Student: Which surface does the binder cover on this target, a rhodanese-like domain-containing protein from Myxococcia?

Target: MPQQCDWDISVEDLKALLDRDAKFEFIDVREEGEFAVSNLGAELVPLSTVPERITTLDPDAHIVVHCKSGGRSAHAVKIMRAHGFMNTWNVQGGMIAWIDRIDGSLPLG

Starting binder: SNEEERQREIQRLLRQIFAISQIIFELLRMRERVEEELERSPEGAAVKILIIVTLQRMIDFLKRIRARLRERVRELQ

Computed backbone of the complex, before any changes:
């Protein structure tokens, strides 16, 4: 899959972060209905609400953003970095890649 | 118009926030490199610690400036 933004990480990178219980902000920019089907335990922040949410996030925090396929989250990461969130990363391929490569037992929302 | 002026001011503030955040990011990276050097070698430990403390003071100062700018953006939105 071609690069989705300048700041992609793989689902394997995300798994490593989760496995070692790393400290980071974990954000899912999908819609509530998609999240309800299955999710990775991230904070649900639908894409349209990202501009409001980031007013209270620490701009220096390690932030990882995902969505269904990586497109919406790549857009969110670009917005966040323009607002000074310099340690913010997109999960390449999103839930689709996660189900394909990490945990095939999850339904797709 | 007043809305156009408000949006221009927001964009000006966002550019300042972005620039400060880039500086903070680089200072954090510099601090990390010195911390790694300190861990690897006892040579020059006192100087390395001074550098780390100085970098942290700069980061803290810039964070305070950025917090004021972020507050101003929230007020205009």
């Amino acid at each position: 899959m071609p690069q989705q933004c300048d700041w992609d990480i793989s689902v394997e990178d995300l798994k490593a972060l989760l496995d070692r219980d790393a400290k980071f902000e974990f954000i899912d920019v999908r819609e509530e209905g998609e999240f309800a089907v299955s999710n990775l335990g991230a904070e649900l922040v639908p894409l349209s609400t990202v501009p409001e949410r980031i007013t209270t996030l620490d701009p220096d925090a390690h932030i990882v953003v995902h969505c269904k396929s990586g497109g919406r989250s790549a857009h969110a990461v670009k917005i966040m970095r323009a607002h000074g969130f310099m340690n913010t990363w997109n999960v390449q391929g999103g839930m689709i890649a996660w189900i394909d490569r990490i945990d095939g037992s999850l339904p797709l929302g | 118009s007043n809305e156009e002026e408000r949006q221009r001011e927001i964009q000006r503030l966002l550019r300042q926030i972005f620039a400060i955040s880039q500086i903070i990011f680089e200072l954090l990276r510099m601090r990390e490199r010195v911390e790694e050097e300190l861990e690897r070698s006892p040579e020059g430990a006192a100087v390395k610690i001074l550098i780390i403390v100085t970098l942290q003071r700069m980061i803290d100062f810039l964070k305070r400036i950025r917090a004021r700018l972020r507050e101003r953006v929230r007020e205009l939105q």

Tutor: It covers two neighbouring stretches. The binder's first helix lies across target R81 to M86, its second meets I54 to P59, and both reach D60. All structures and binding outcomes here come from computation, with nothing measured.

Student: What does R to Q at position 66 do?

Tutor: Computed binding goes down sharply. Binder R66 rests against target P59 and forms a salt bridge with D60, whereas the variant has no reliable placement. Glutamine is shorter and neutral, so losing that charge pair is a likely cause.

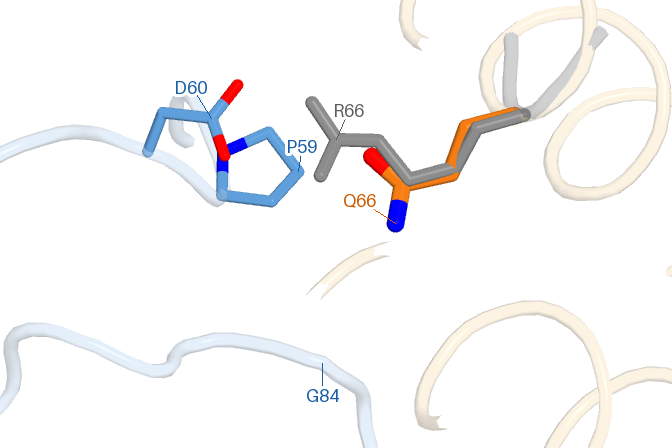
R to Q at 66, overlaid on the earlier pose near P59 and D60, with the old side chain gray, the new orange and target residues blue. Dashes in these pictures mark polar contacts in a single prediction; a bond that most other predictions lack is treated as absent in the text.

Student: And S to K at position 21, with I to M at 24?

Tutor: This variant is predicted to bind far worse. Binder S21 hydrogen-bonds to the target's G84 backbone and nestles against M86, while I24 only grazes D60. No convincing pose remains. Lysine may be too long there, though either substitution could be responsible.

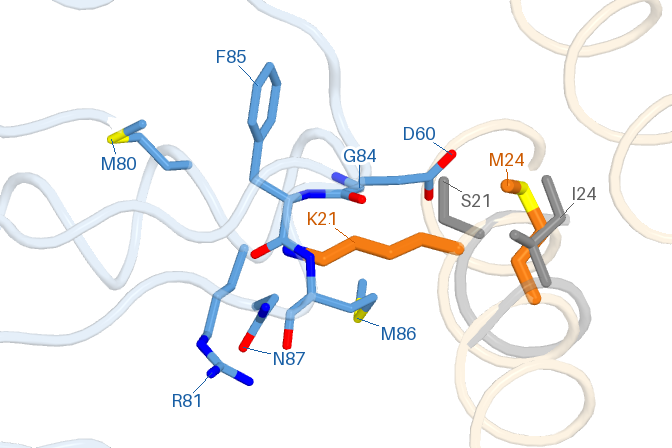
S to K at 21 and I to M at 24, overlaid on the earlier pose near D60, G84 and M86.

Student: What about I to V at position 24, F to L at 25, M to I at 58 and K to R at 63?

Tutor: It is a better predicted binder and becomes the incumbent. Binder L25 keeps the nonpolar contact with target M86, R63 keeps the salt bridge to D60, V24 still grazes D60, and position 58 still makes no lasting contact. The chemistry is conserved, and the contacts don't reveal which substitution helps.

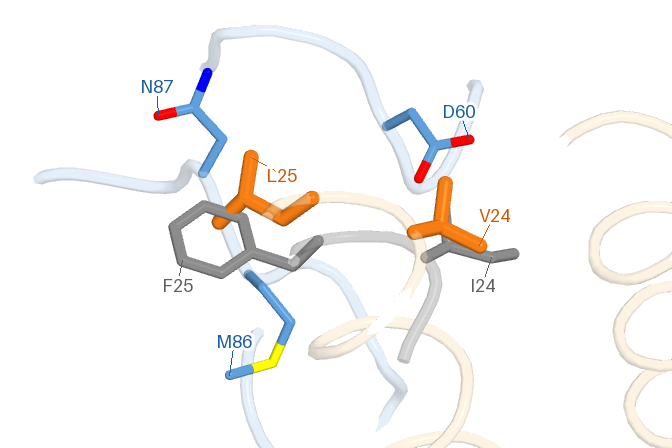
F to L at 25 and I to V at 24, beside target D60, M86 and N87.

Student: How about F to M at position 18, V to N at 24, R to W at 66 and R to K at 70?

Tutor: Computed binding falls steeply, with no dependable pose. In the incumbent, F18 touches target R81 and M86, and R70 lies against P59 while hydrogen-bonding to the I54 backbone. Tryptophan cannot replace R66's salt bridge, and lysine has fewer hydrogen-bond donors than arginine, but the blame can't be divided.

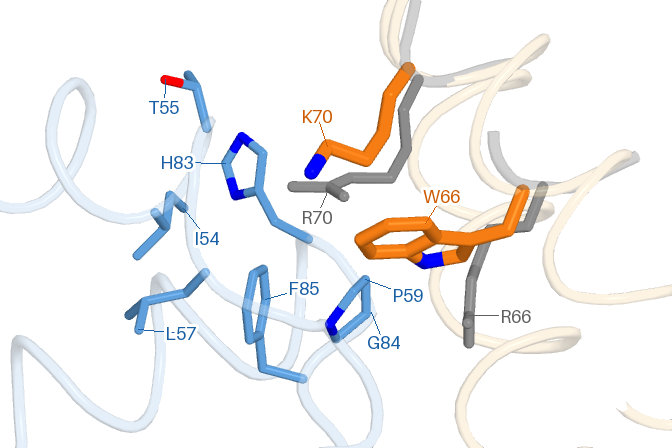
R to K at 70 and R to W at 66, overlaid on the earlier pose near target I54 and P59.

Student: And I to E at position 17, F to D at 18, S to N at 21 and L to F at 25?

Tutor: That is a poorer predicted binder, and it sits differently. Position 17 loses its light touch on target H83 and G84, and the other three leave M86. Now D18 hydrogen-bonds to the target's M1 backbone, N21 meets M1 and R101, and F25 meets M1, S69, G93 and I96. Two new acids may disfavor the original, partly nonpolar site.

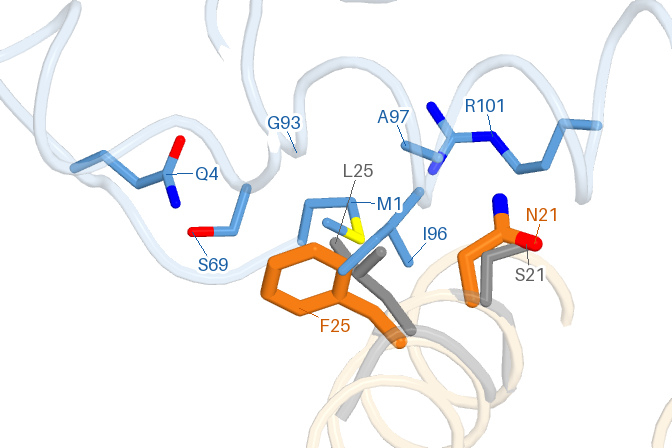
L to F at 25 and S to N at 21, with the old binder overlaid on the new pose near target M1, S69, I96 and R101.

Student: What happens with G to N at position 44?

Tutor: Computed binding is essentially unchanged, so the incumbent stays. Neither residue in this binder loop has a lasting contact with the target.

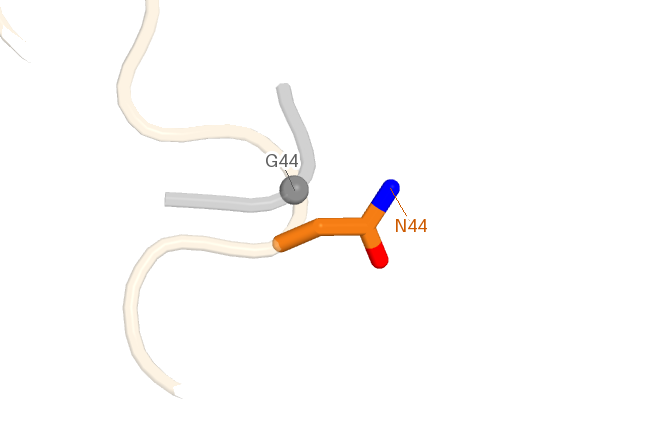
G to N at 44, with no target residue close enough to draw.

Student: And L to F at position 14, L to Q at 25, R to M at 66 and Q to N at 77?

Tutor: The variant is predicted to bind much worse. Binder L14 leans on target H83, which Q77 only brushes, and no reliable pose survives. Putting a polar group beside target M86 and removing the charge beside D60 are both plausible costs.

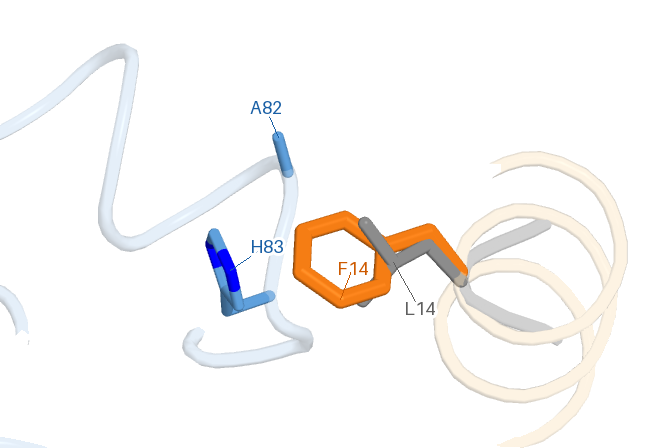
L to F at 14, overlaid on the earlier pose near target A82 and H83.

Student: What about Q to Y at position 22, P to L at 42, R to E at 63 and R to Q at 70?

Tutor: It is a far poorer predicted binder, with no settled placement. In the incumbent, Q22 touches target M86 and P42 has no steady partner. Glutamate at 63 could repel target D60, and glutamine at 70 may not reach the I54 backbone.

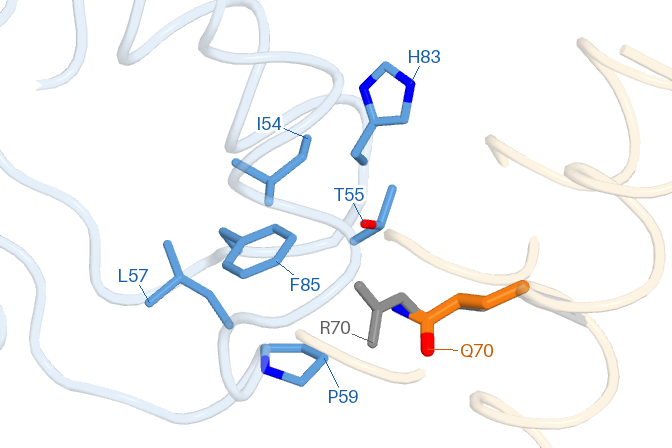
R to Q at 70, overlaid on the earlier pose near target I54, T55 and P59.

Student: And S to I at position 21 alone?

Tutor: Computed binding drops heavily, and the pose becomes uncertain. Isoleucine lacks serine's hydroxyl for hydrogen bonding and adds branched bulk against target G84 and M86. This suggests a snug site that suits a small polar residue.

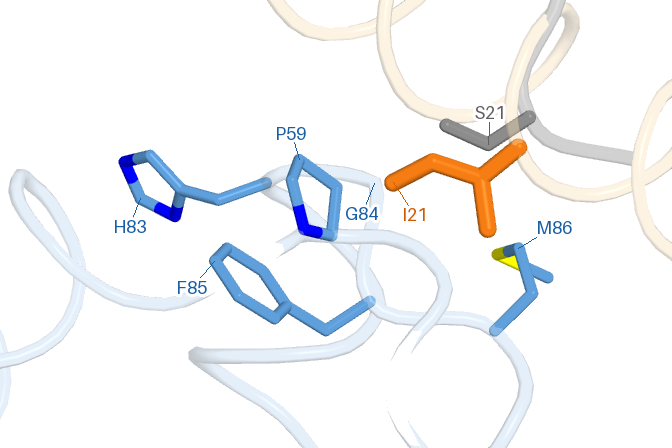
S to I at 21, overlaid on the earlier pose near target G84, F85 and M86.

Student: How about I to V at position 23, with E to R at 39?

Tutor: Computed binding goes up, and both substitutions are carried into a new incumbent. Neither position in the first helix holds a contact with the target, before or after, so contacts don't explain the gain.

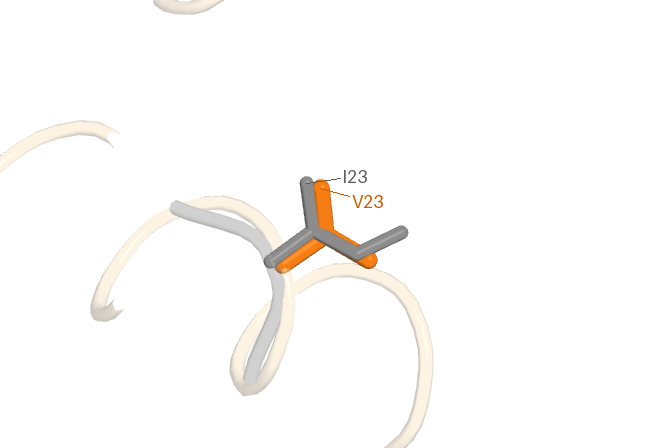
I to V at 23, with no target residue near enough to show.

Student: And L to N at position 14, I to F at 17, F to I at 18 and R to F at 66?

Tutor: This one is predicted to bind far worse. The first three positions face target R81 to M86, and the variant finds no dependable pose. Losing R66's salt bridge might be enough, though the other substitutions could contribute.

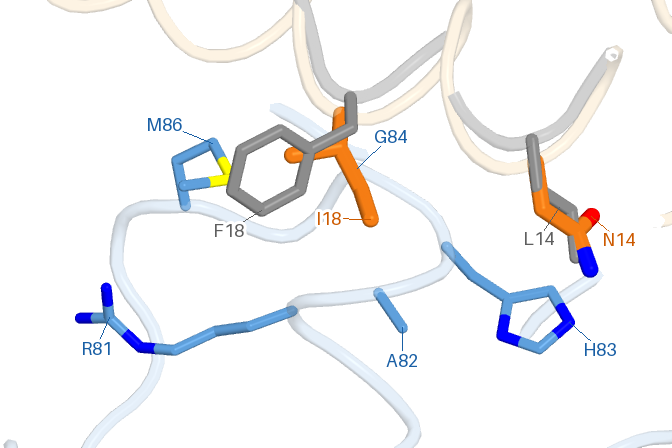
F to I at 18 and L to N at 14, overlaid on the earlier pose near target R81, H83 and M86.

Student: What about S to F at position 21, with V to T at 24?

Tutor: That makes a much poorer predicted binder, without a trustworthy pose. A ring probably crowds target G84, where serine hydrogen-bonds. Threonine also adds polarity where valine skims D60, and the effects can't be separated.

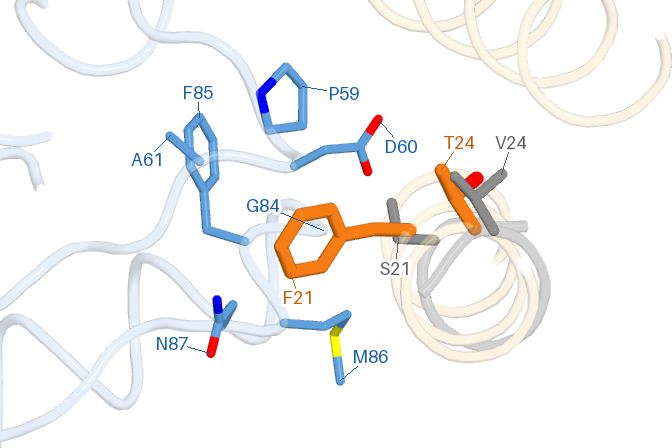
S to F at 21 and V to T at 24, overlaid on the earlier pose near target D60, G84 and M86.

Student: And V to H at position 24?

Tutor: Computed binding goes down a long way, with no reliable placement. Valine's faint contact with target D60 hardly explains that. Perhaps a larger, polar ring fits poorly there or disturbs the binder's own packing.

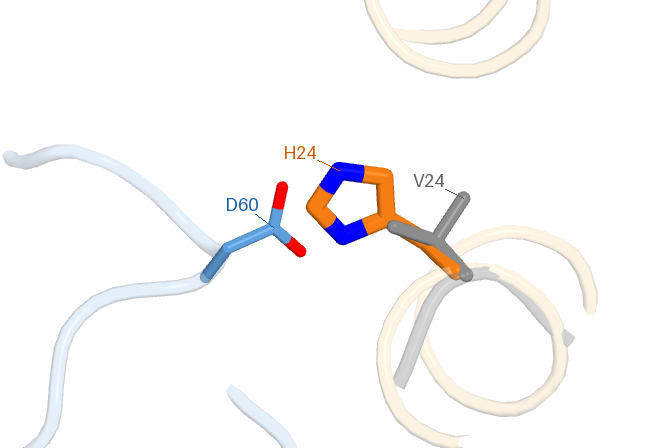
V to H at 24, overlaid on the earlier pose near target D60.

Student: How about S to D at position 21, V to F at 24, R to Q at 66 and R to H at 70?

Tutor: It is predicted to bind much worse and has no convincing pose. The incumbent's hydrogen bonds to target G84 and I54, and R70's contacts with P59 and F85, are all at stake. Glutamine at 66 is already costly alone, so we learn little about the others.

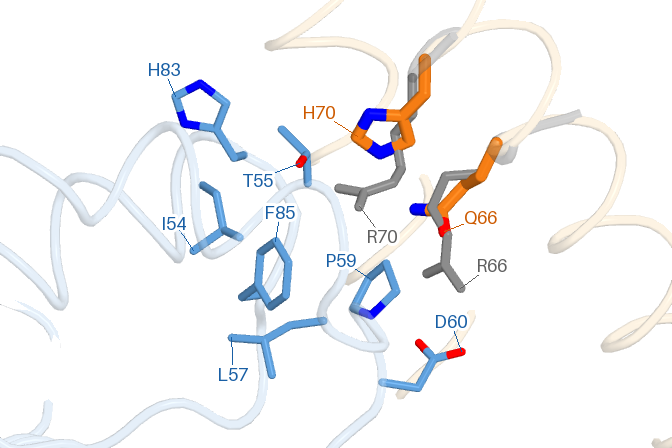
R to H at 70 and R to Q at 66, overlaid on the earlier pose near target I54, P59 and D60.

Student: And L to M at position 14, S to T at 21, Q to L at 22 and R to Y at 66?

Tutor: Computed binding declines sharply, leaving the pose unresolved. These positions meet target H83, G84, M86 and D60, respectively. Threonine keeps a hydroxyl, but tyrosine gives up the positive charge, so threonine can't be judged separately.

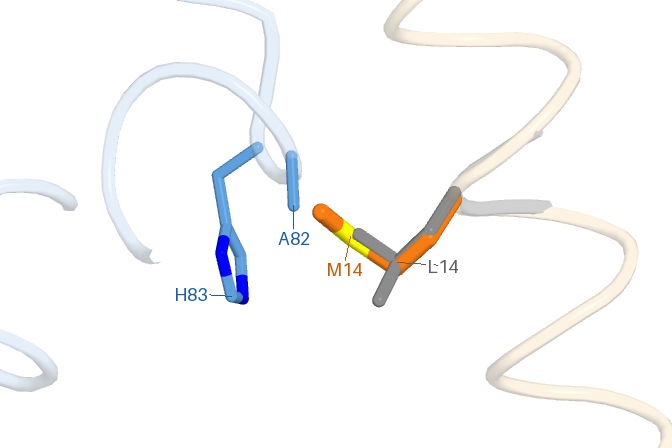
L to M at 14, overlaid on the earlier pose near target A82 and H83.

Student: What does F to A at position 18 do?

Tutor: The variant is predicted to bind better and becomes the incumbent. Phenylalanine presses against target R81, A82 and M86, whereas alanine only brushes R81, G84 and M86. Binder L25 gains a contact with N87, while Q22 loses M86 and R74 loses T55. Removing the ring may let the helices settle more favorably.

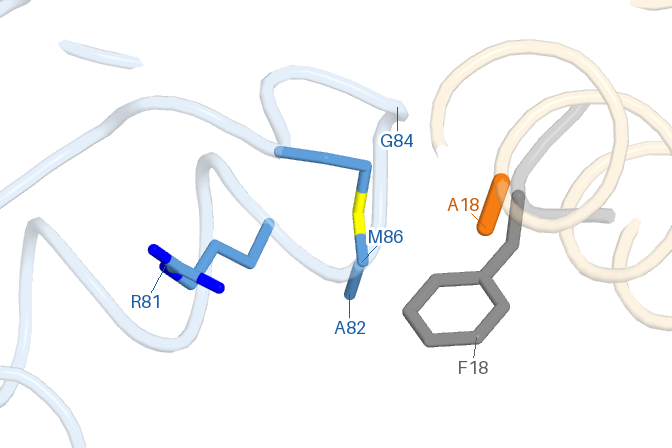
F to A at 18, beside target R81, A82, G84 and M86.

Student: Which design is best overall?

Tutor: That one, a far better predicted binder than the start, with a confidently modelled interface. It carries A18, V23, V24, L25, R39, I58 and R63.

Final binder: SNEEERQREIQRLLRQIAAISQVVLELLRMRERVEEELRRSPEGAAVKILIIVTLQRIIDFLRRIRARLRERVRELQ

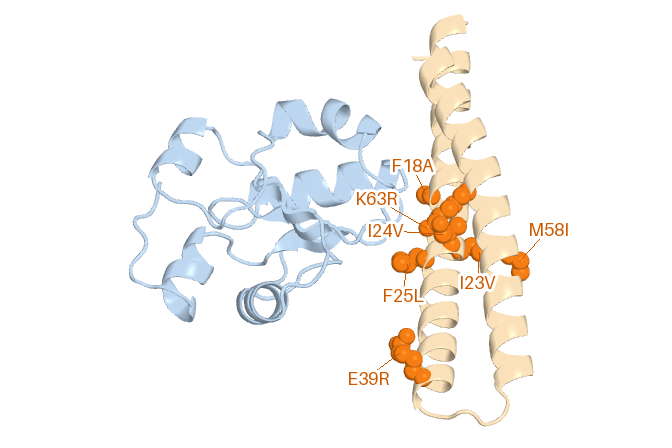
The final complex, with the target pale blue, the binder pale orange and side chains that differ from the start as orange spheres.

Student: So what does this target want from a binder?

Tutor: The predictions favor positive charge around target D60, from binder R63 and R66, with L28 alongside. They favor R70 reaching over P59 to the I54 backbone, though it never changes alone. Across the other stretch, they favor small, polar S21 against G84, nonpolar L14 on H83 and L25 on M86 and N87, and alanine over phenylalanine at 18. Single substitutions argue against neutral glutamine at 66, bulky isoleucine at 21 and histidine at 24, where compact valine serves. Acid at 63 also looks unfavorable, on less direct evidence.